Client: The target is a BLUF domain-containing protein from Alphaproteobacteria: MLYRMTIIAEASIPVGVGALNGELGRMLAYLMQRCVDRQITGALVLDSGHFLAVFEGEAESLDHIRSRFERLGRHSNMTVVEYAPIPRRDYHTWSVGSQSPESQPSQLIKKFQTIVPTAGEVRRQVCDLIALGTFAETPPLVGPPRRARA

The starting design is a 91-residue minibinder: GEVRATVRIAKGVSNAFVAVRTSYPEDLVDARATLYDAAGPAPALVKKYQSPKDDPENKSGIVQILFELIVAAPVSSDGEIELVLRFRDPS

Predicted structure:
């Protein structure tokens, strides 16, 4: 059965101006790898010092990703705003993106300081940030295909 | 061999991301990025982040590499960044 899990969490490591730090970059590369390996689609974006994420896949795989994200310890106040069955995927790839860290807090993040946003609000912000074109998609396998390399 | 990727970058933004997967991350010998906006071509800084190859959960041996492409100043117009990756040829 196919599920969607939507989360918002405060990033507990600094997201520097114009760059990911080494720990955050490695964490994101790791999570993207696990999502591809477990046939999880969706997106994770950084917005005003927060992670916003949508994951679609089988419940066991989503539970695994949730557990790994919690264990990585690079966040606080993680809130699952949606975890429900869905009839079909809305995302067919898995993407990571970031808004500039110099931006003022988005309206979503300003609201989150006082109230937990709805799943729809979080998903809308993820879509809006992806539309800016500042995200990475998981491309096809690249590099030399030869298995007998020395 | 070369692999090219392009990502959009919106006006006012200073970074973008591209991800690739490979079985042979050690063969990646160069990664260069060029911004194309209304001001013309300009170099962008490339930072590389890699998932652990020796992770016991990684049965395939395929790793994820995330590239962060950083421009010197927020772009003045909507544009694109082209990333060119060069892999060592087998000998």
């Amino acid at each position: 059965m196919l599920y969607r899990m939507t989360i918002i969490a405060e990033a507990s490591i600094p997201v520097g101006v114009g760059a990911l730090n080494g720990e955050l970059g490695r964490m994101l590369a790791y999570l993207m790898q696990r999502c591809v390996d477990r046939q999880i689609t969706g997106a994770l974006v950084l917005d005003s010092g927060h992670f916003l994420a949508v994951f679609e896949g089988e419940a066991e795989s989503l539970d695994h990703i949730r557990s790994r994200f919690e264990r990585l310890g690079r966040h606080s106040n993680m809130t699952v705003v949606e975890y429900a069955p869905i009839p079909r995927r809305d995302y067919h790839t898995w993407s990571v993106g970031s808004q500039s860290p110099e931006s003022q807090p988005s309206q979503l993040i300003k609201k989150f300081q006082t109230i937990v946003p709805t799943a729809g609000e979080v998903r809308r912000q993820v879509c809006d940030l992806i539309a800016l074109g500042t995200f990475a998609e998981t491309p096809p396998l690249v590099g030399p295909p030869r298995r007998a390399r020395a | 061999g070369e692999v090219r990727a392009t990502v959009r970058i919106a006006k006012g933004v200073s970074n973008a991301f591209v991800a690739v997967r490979t079985s042979y991350p050690e063969d990646l010998v160069d990664a260069r990025a060029t911004l194309y906006d209304a001001a013309g071509p300009a170099p962008a800084l490339v930072k590389k982040y890699q998932s652990p190859k020796d992770d016991p959960e990684n049965k395939s041996g395929i790793v994820q590499i995330l590239f962060e492409l950083i421009v010197a100043a927020p772009v003045s117009s909507d544009g694109e960044i082209e990333l060119v990756l060069r892999f060592r040829d087998p000998s």

Where do they meet?

Consultant: The binder's strands and loops lie against the target's Leu20, the helix bearing Met32, Gln33 and Arg34, and the proline-rich tail around Val142. Every structure and outcome here is computed, not measured.

Client: Is E57W a neutral change as far as binding goes?

Consultant: No, it is predicted to be very detrimental. The binder's loop residue Glu57 forms a salt bridge with the target's Arg34. Tryptophan is bulky and uncharged, and the variant cannot be placed reliably, so the charge probably matters.

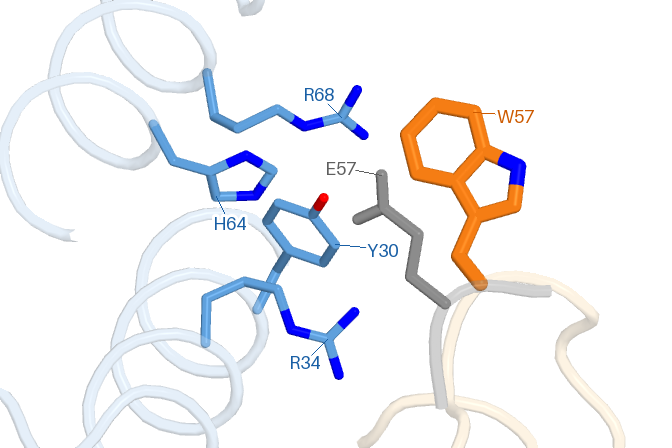
E57W, overlaid on the earlier pose near the target's Arg34 and Arg68, with the old side chain gray, the new one orange and target residues blue. Dashes in these pictures mark polar contacts in a single prediction; some don't hold up in repeat predictions, and the text doesn't count them.

Client: Is the F87G variant a stronger binder?

Consultant: No, it is predicted to be weaker. The binder's Phe87, on the last strand, rests against the target's Val142 and Gly143. Glycine removes that hydrophobic surface and may loosen the strand; no dependable pose emerges.

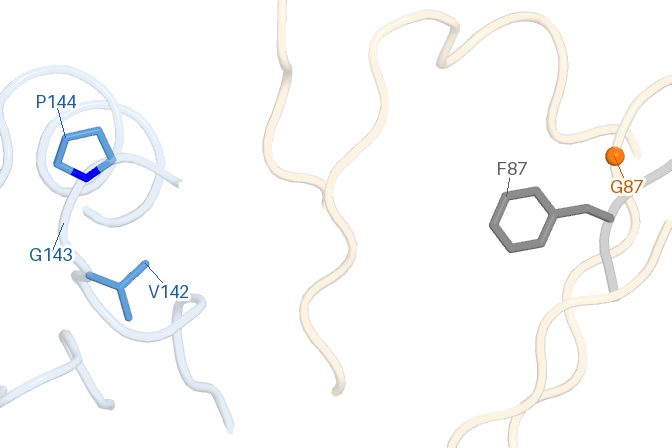
F87G beside the target's Val142, Gly143 and Pro144.

Client: If N15S/D27V/N58L were the only difference from the running best, would binding remain the same?

Consultant: No, it is expected to decrease. On the binder, Asn15 grazes the target's Ala19 and Ser98, Asn58 grazes Gln33 and Arg34, and Asp27 has no lasting partner. The variant's placement is uncertain, and such faint contacts don't explain the loss.

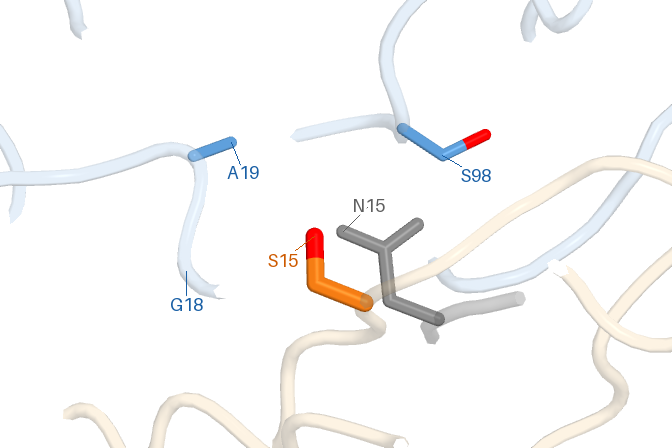
N15S near the target's Gly18, Ala19 and Ser98.

Client: Can you tell me whether N15S/A19E/R21W improves or worsens binding?

Consultant: It worsens predicted binding greatly, leaving no trustworthy pose. All three share a binder strand, where Arg21 lies against the target's Val36 and Leu141 and pairs backbones with Val142. Tryptophan might disrupt that, or Glu19 might repel the target's Glu137, but neither is tested alone.

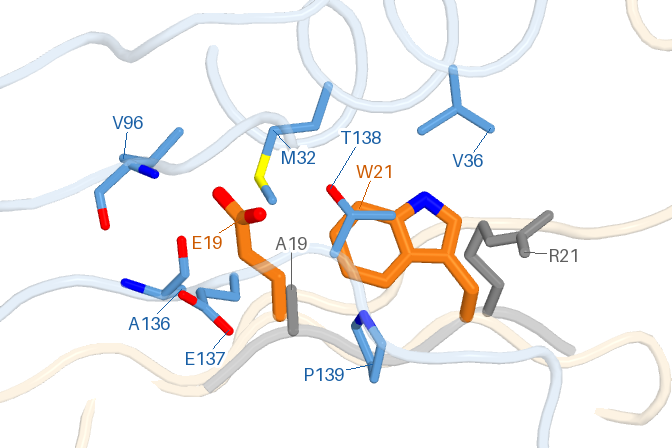
R21W and A19E, overlaid on the earlier pose near the target's Met32, Val36 and Glu137.

Client: Tell me what L66P does to affinity.

Consultant: It lowers predicted affinity sharply. The binder's Leu66 nestles against the target's Leu28 and Met32, whereas the variant finds no convincing position. Proline lacks a backbone NH and probably distorts this strand.

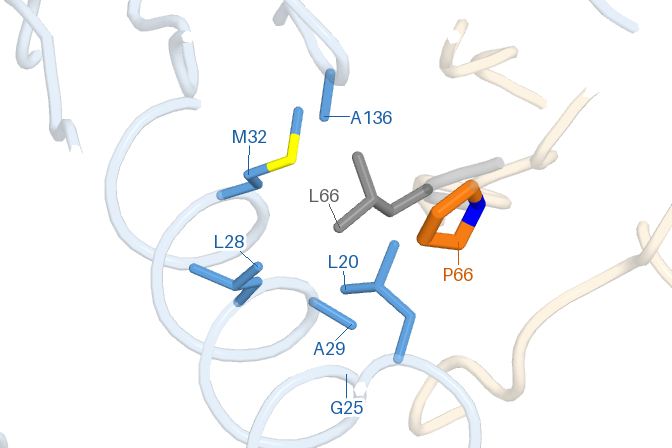
L66P facing the target's Leu28 and Met32.

Client: How does Q64I compare with the running best?

Consultant: It far outperforms it in the predictions and becomes the running best. On the same binder strand, Gln64 and Ile64 both touch the target's Met32 and Gln33, with a backbone hydrogen bond to Gln33, so the contacts don't explain the gain. Plausibly, isoleucine steadies the strand and suits the greasy methionine.

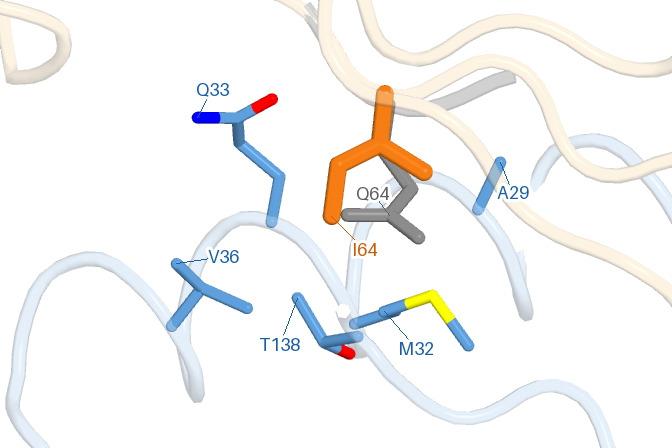
Q64I against the target's Met32 and Gln33.

Client: Is Y24F/P52G/N58V neutral for binding?

Consultant: No, it is modelled as highly detrimental. In the binder's loops, Phe24 adds the target's Pro145 to its Arg146 contact and Val58 settles against Gln33, but Gly52 gives up proline's contact with Tyr30. The binder's Ser51 also loses its hydrogen bond to Gln33. A floppier loop could be responsible, though no change is isolated.

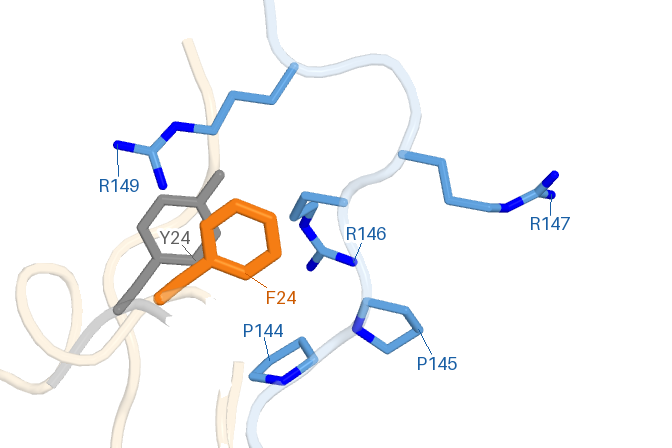
Y24F beside the target's Pro145 and Arg146.

Client: Does A5F/Y49F make a stronger binder?

Consultant: Yes, it is predicted to be stronger, and both changes are kept. On the first strand, Phe5 reaches the target's Pro140, which alanine did not. Phe49 retains tyrosine's contacts with the target's Leu20, Gly22 and Gly25 and adds Asn21. Rings suit prolines and the flat surface over glycines, so either change could contribute.

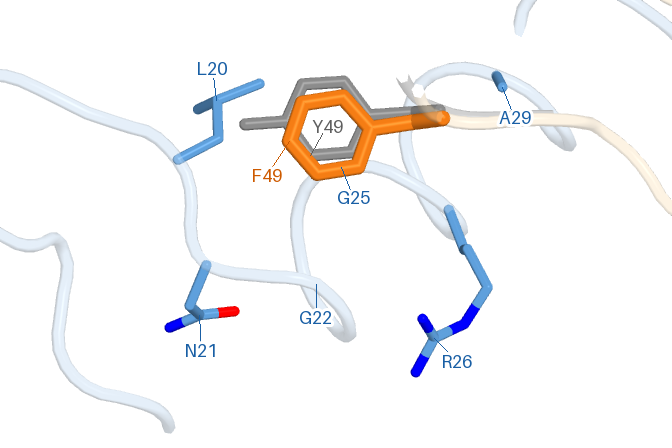
Y49F over the target's Leu20, Asn21, Gly22 and Gly25.

Client: With F49G/Q50H as the only difference, would binding stay the same?

Consultant: No, it is expected to fall steeply. Gly49 abandons the ring's hold on the target's Leu20 to Gly25 patch, and the binder's Lys47 loses its hydrogen bond to Leu20's backbone. His50, like glutamine, only skims the target's Arg26 and Ala29, making the missing ring the likelier cause.

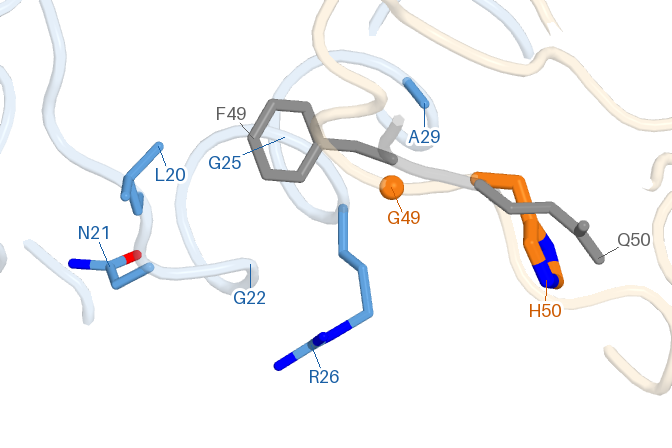
F49G and Q50H near the target's Leu20, Gly25 and Arg26.

Client: Does A10D/A16P/S51N improve or worsen binding?

Consultant: It worsens computed binding. The binder's loop residue Ser51 touches the target's Ala29 and hydrogen-bonds to Gln33; asparagine turns to Arg26's backbone instead. Asp10 loses a faint contact with the target's Leu132, and Pro16, though away from the target, may strain its strand. The blame cannot be divided.

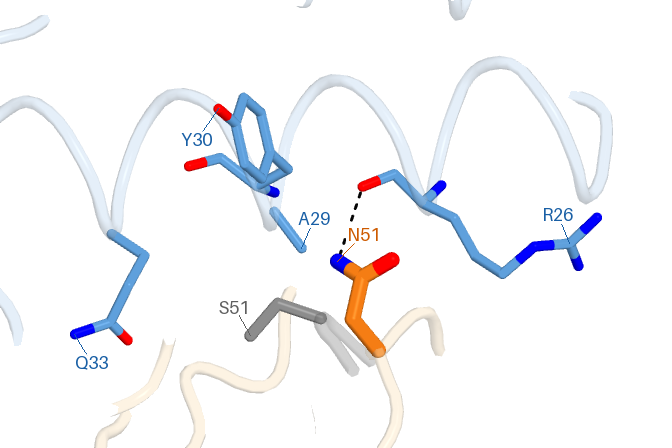
S51N among the target's Arg26, Ala29 and Gln33.

Client: What does S51I do to affinity?

Consultant: It lowers predicted affinity considerably. Ile51 touches the target's Ala29, Tyr30 and Gln33 but cannot replace serine's hydrogen bond, and the binder's Lys47 and Phe49 lose hold of the target's Leu20. Together with the asparagine variant, this suggests the position needs something small and polar.

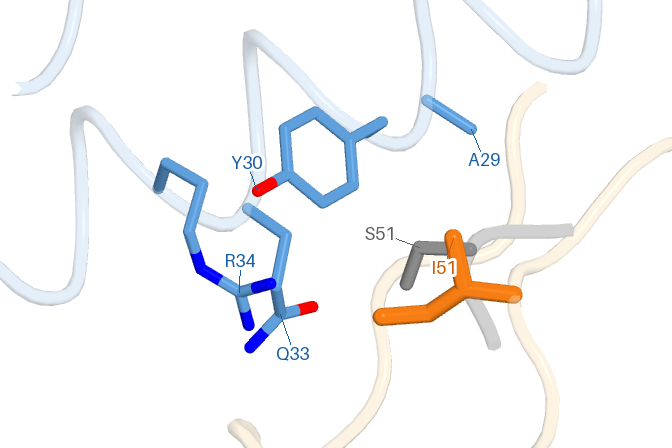
S51I against the target's Ala29, Tyr30 and Gln33.

Client: How does V13Q/N15I/D27F compare with the running best?

Consultant: It is predicted to outperform it, and all three changes carry forward. Valine and asparagine only brushed the target; now the binder's Gln13 hydrogen-bonds to the target's Ser100, and Ile15 sits against Ser100 and Pro101. Phe27 touches the target's Pro144, as aspartate did. Engaging the Ser100 loop may be the benefit.

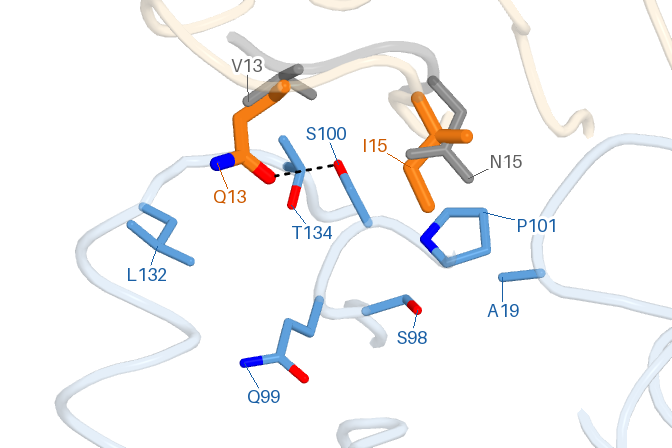
N15I and V13Q beside the target's Ser100, Pro101 and Thr134.

Client: Is I15L/E57S a neutral change?

Consultant: No, it is predicted to be severely detrimental. Leu15 leaves the target's Ser100 and Pro101 for a backbone hydrogen bond to Thr134. Ser57 trades glutamate's salt bridge, by now with the target's Arg68, for a hydrogen bond to Arg34. Either loss could matter.

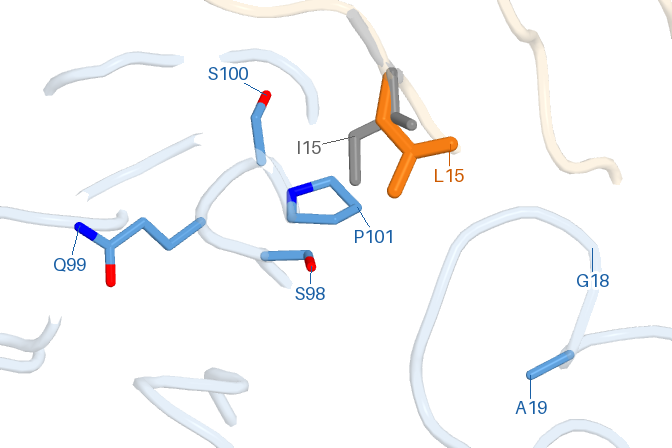
I15L near the target's Ser100 and Pro101.

Client: Is E57S alone a stronger binder?

Consultant: No, it is modelled as weaker. Ser57 makes a backbone hydrogen bond to the target's Arg34, but the Arg68 salt bridge is gone, again suggesting that negative charge helps. This drop is smaller than with I15L included, so leucine probably does harm too.

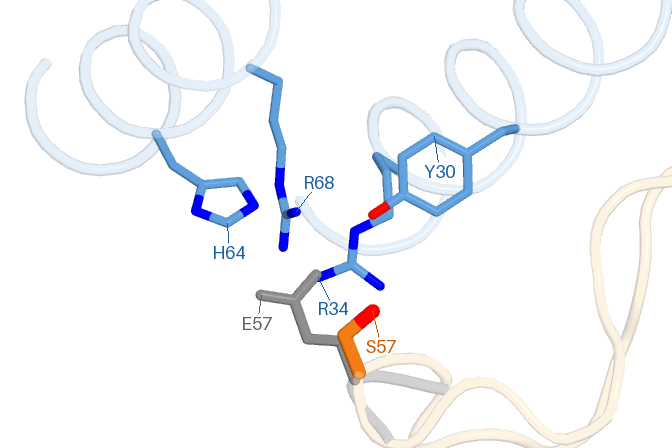
E57S near the target's Arg34 and Arg68.

Client: If only I15S differed, would binding remain the same?

Consultant: No, it is expected to decrease greatly. Ser15 drops the target's Ser100 and Pro101 and merely grazes Val17 and Thr134. The binder's Gln13 and Ser14 also lose hydrogen bonds to the target's Ser100 and Glu102, so isoleucine seems to anchor this whole segment.

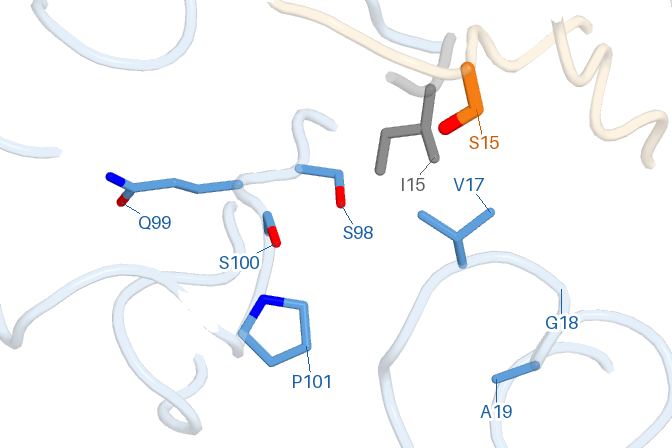
I15S near the target's Val17, Ser100 and Pro101.

Client: Does F5A/I15V improve or worsen binding?

Consultant: It worsens predicted binding by a wide margin. Ala5 no longer reaches the target's Pro140, and Val15 loses Ser100 and Pro101, only brushing Ala19. Both side chains may be too short, though their effects aren't separated.

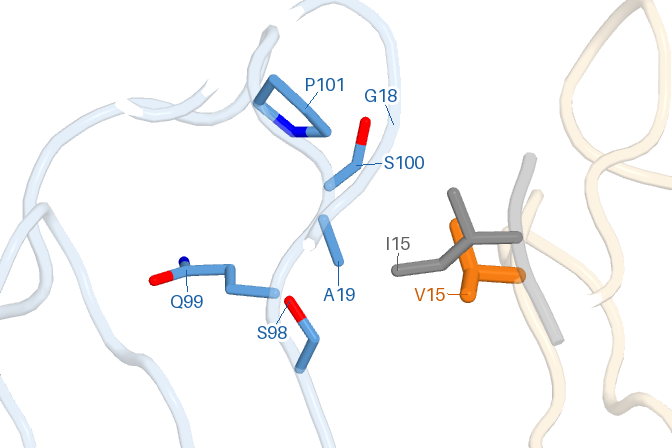
I15V near the target's Ala19, Ser100 and Pro101.

Client: Tell me what L66F/F87L does to affinity.

Consultant: It lowers computed affinity substantially. Phe66 adds the target's Leu20, Met32 and Val96 to leucine's Leu28 contact, while Leu87 loses Val142 and Pro144 and scarcely reaches Gly143. The missing ring could explain it, as with F87G, but Phe66 may also crowd the interface.

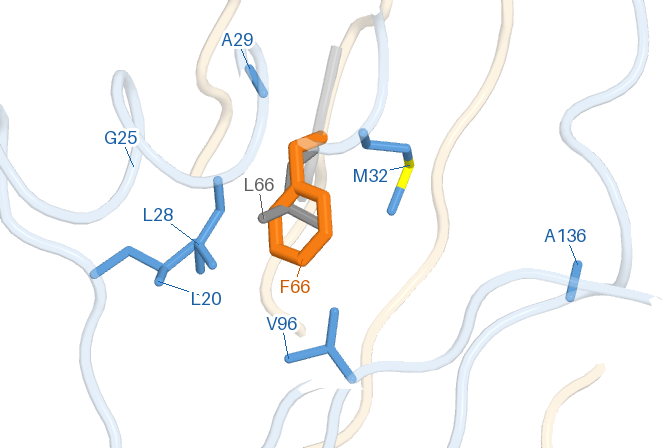
L66F among the target's Leu20, Leu28, Met32 and Val96.

Client: Which design is best overall?

Consultant: The one carrying A5F/V13Q/N15I/D27F/Y49F/Q64I, which has a confidently modelled interface and is predicted to bind far better than the start: GEVRFTVRIAKGQSIAFVAVRTSYPEFLVDARATLYDAAGPAPALVKKFQSPKDDPENKSGIVIILFELIVAAPVSSDGEIELVLRFRDPS

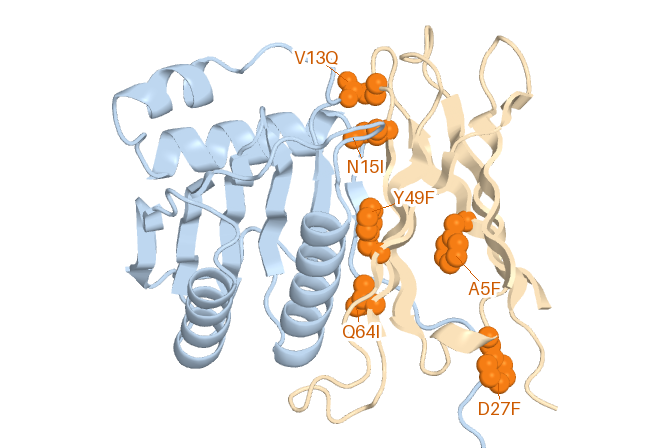
The final complex, with the target pale blue, the binder pale orange and side chains that differ from the start as orange spheres.

Client: What does this target want from a binder?

Consultant: The predictions favor hydrophobic side chains on the binder's strands: Ile64 against the target's Met32, Ile15 against Ser100 and Pro101, and Phe87 along Val142 to Pro144. Single changes support those three. Less directly, they favor Leu66 on the target's Leu28, an aromatic residue at 49 over Leu20 and the nearby glycines, Phe5 on Pro140, and Arg21 pairing backbones with the tail.

In the binder's loops, they favor small, polar Ser51 for the target's Gln33 and acidic Glu57 for its arginines. They argue against proline within strands, glycine in place of contacting rings, bulk at 51, losing the charge at 57, and replacing Ile15, apparently even with leucine or valine.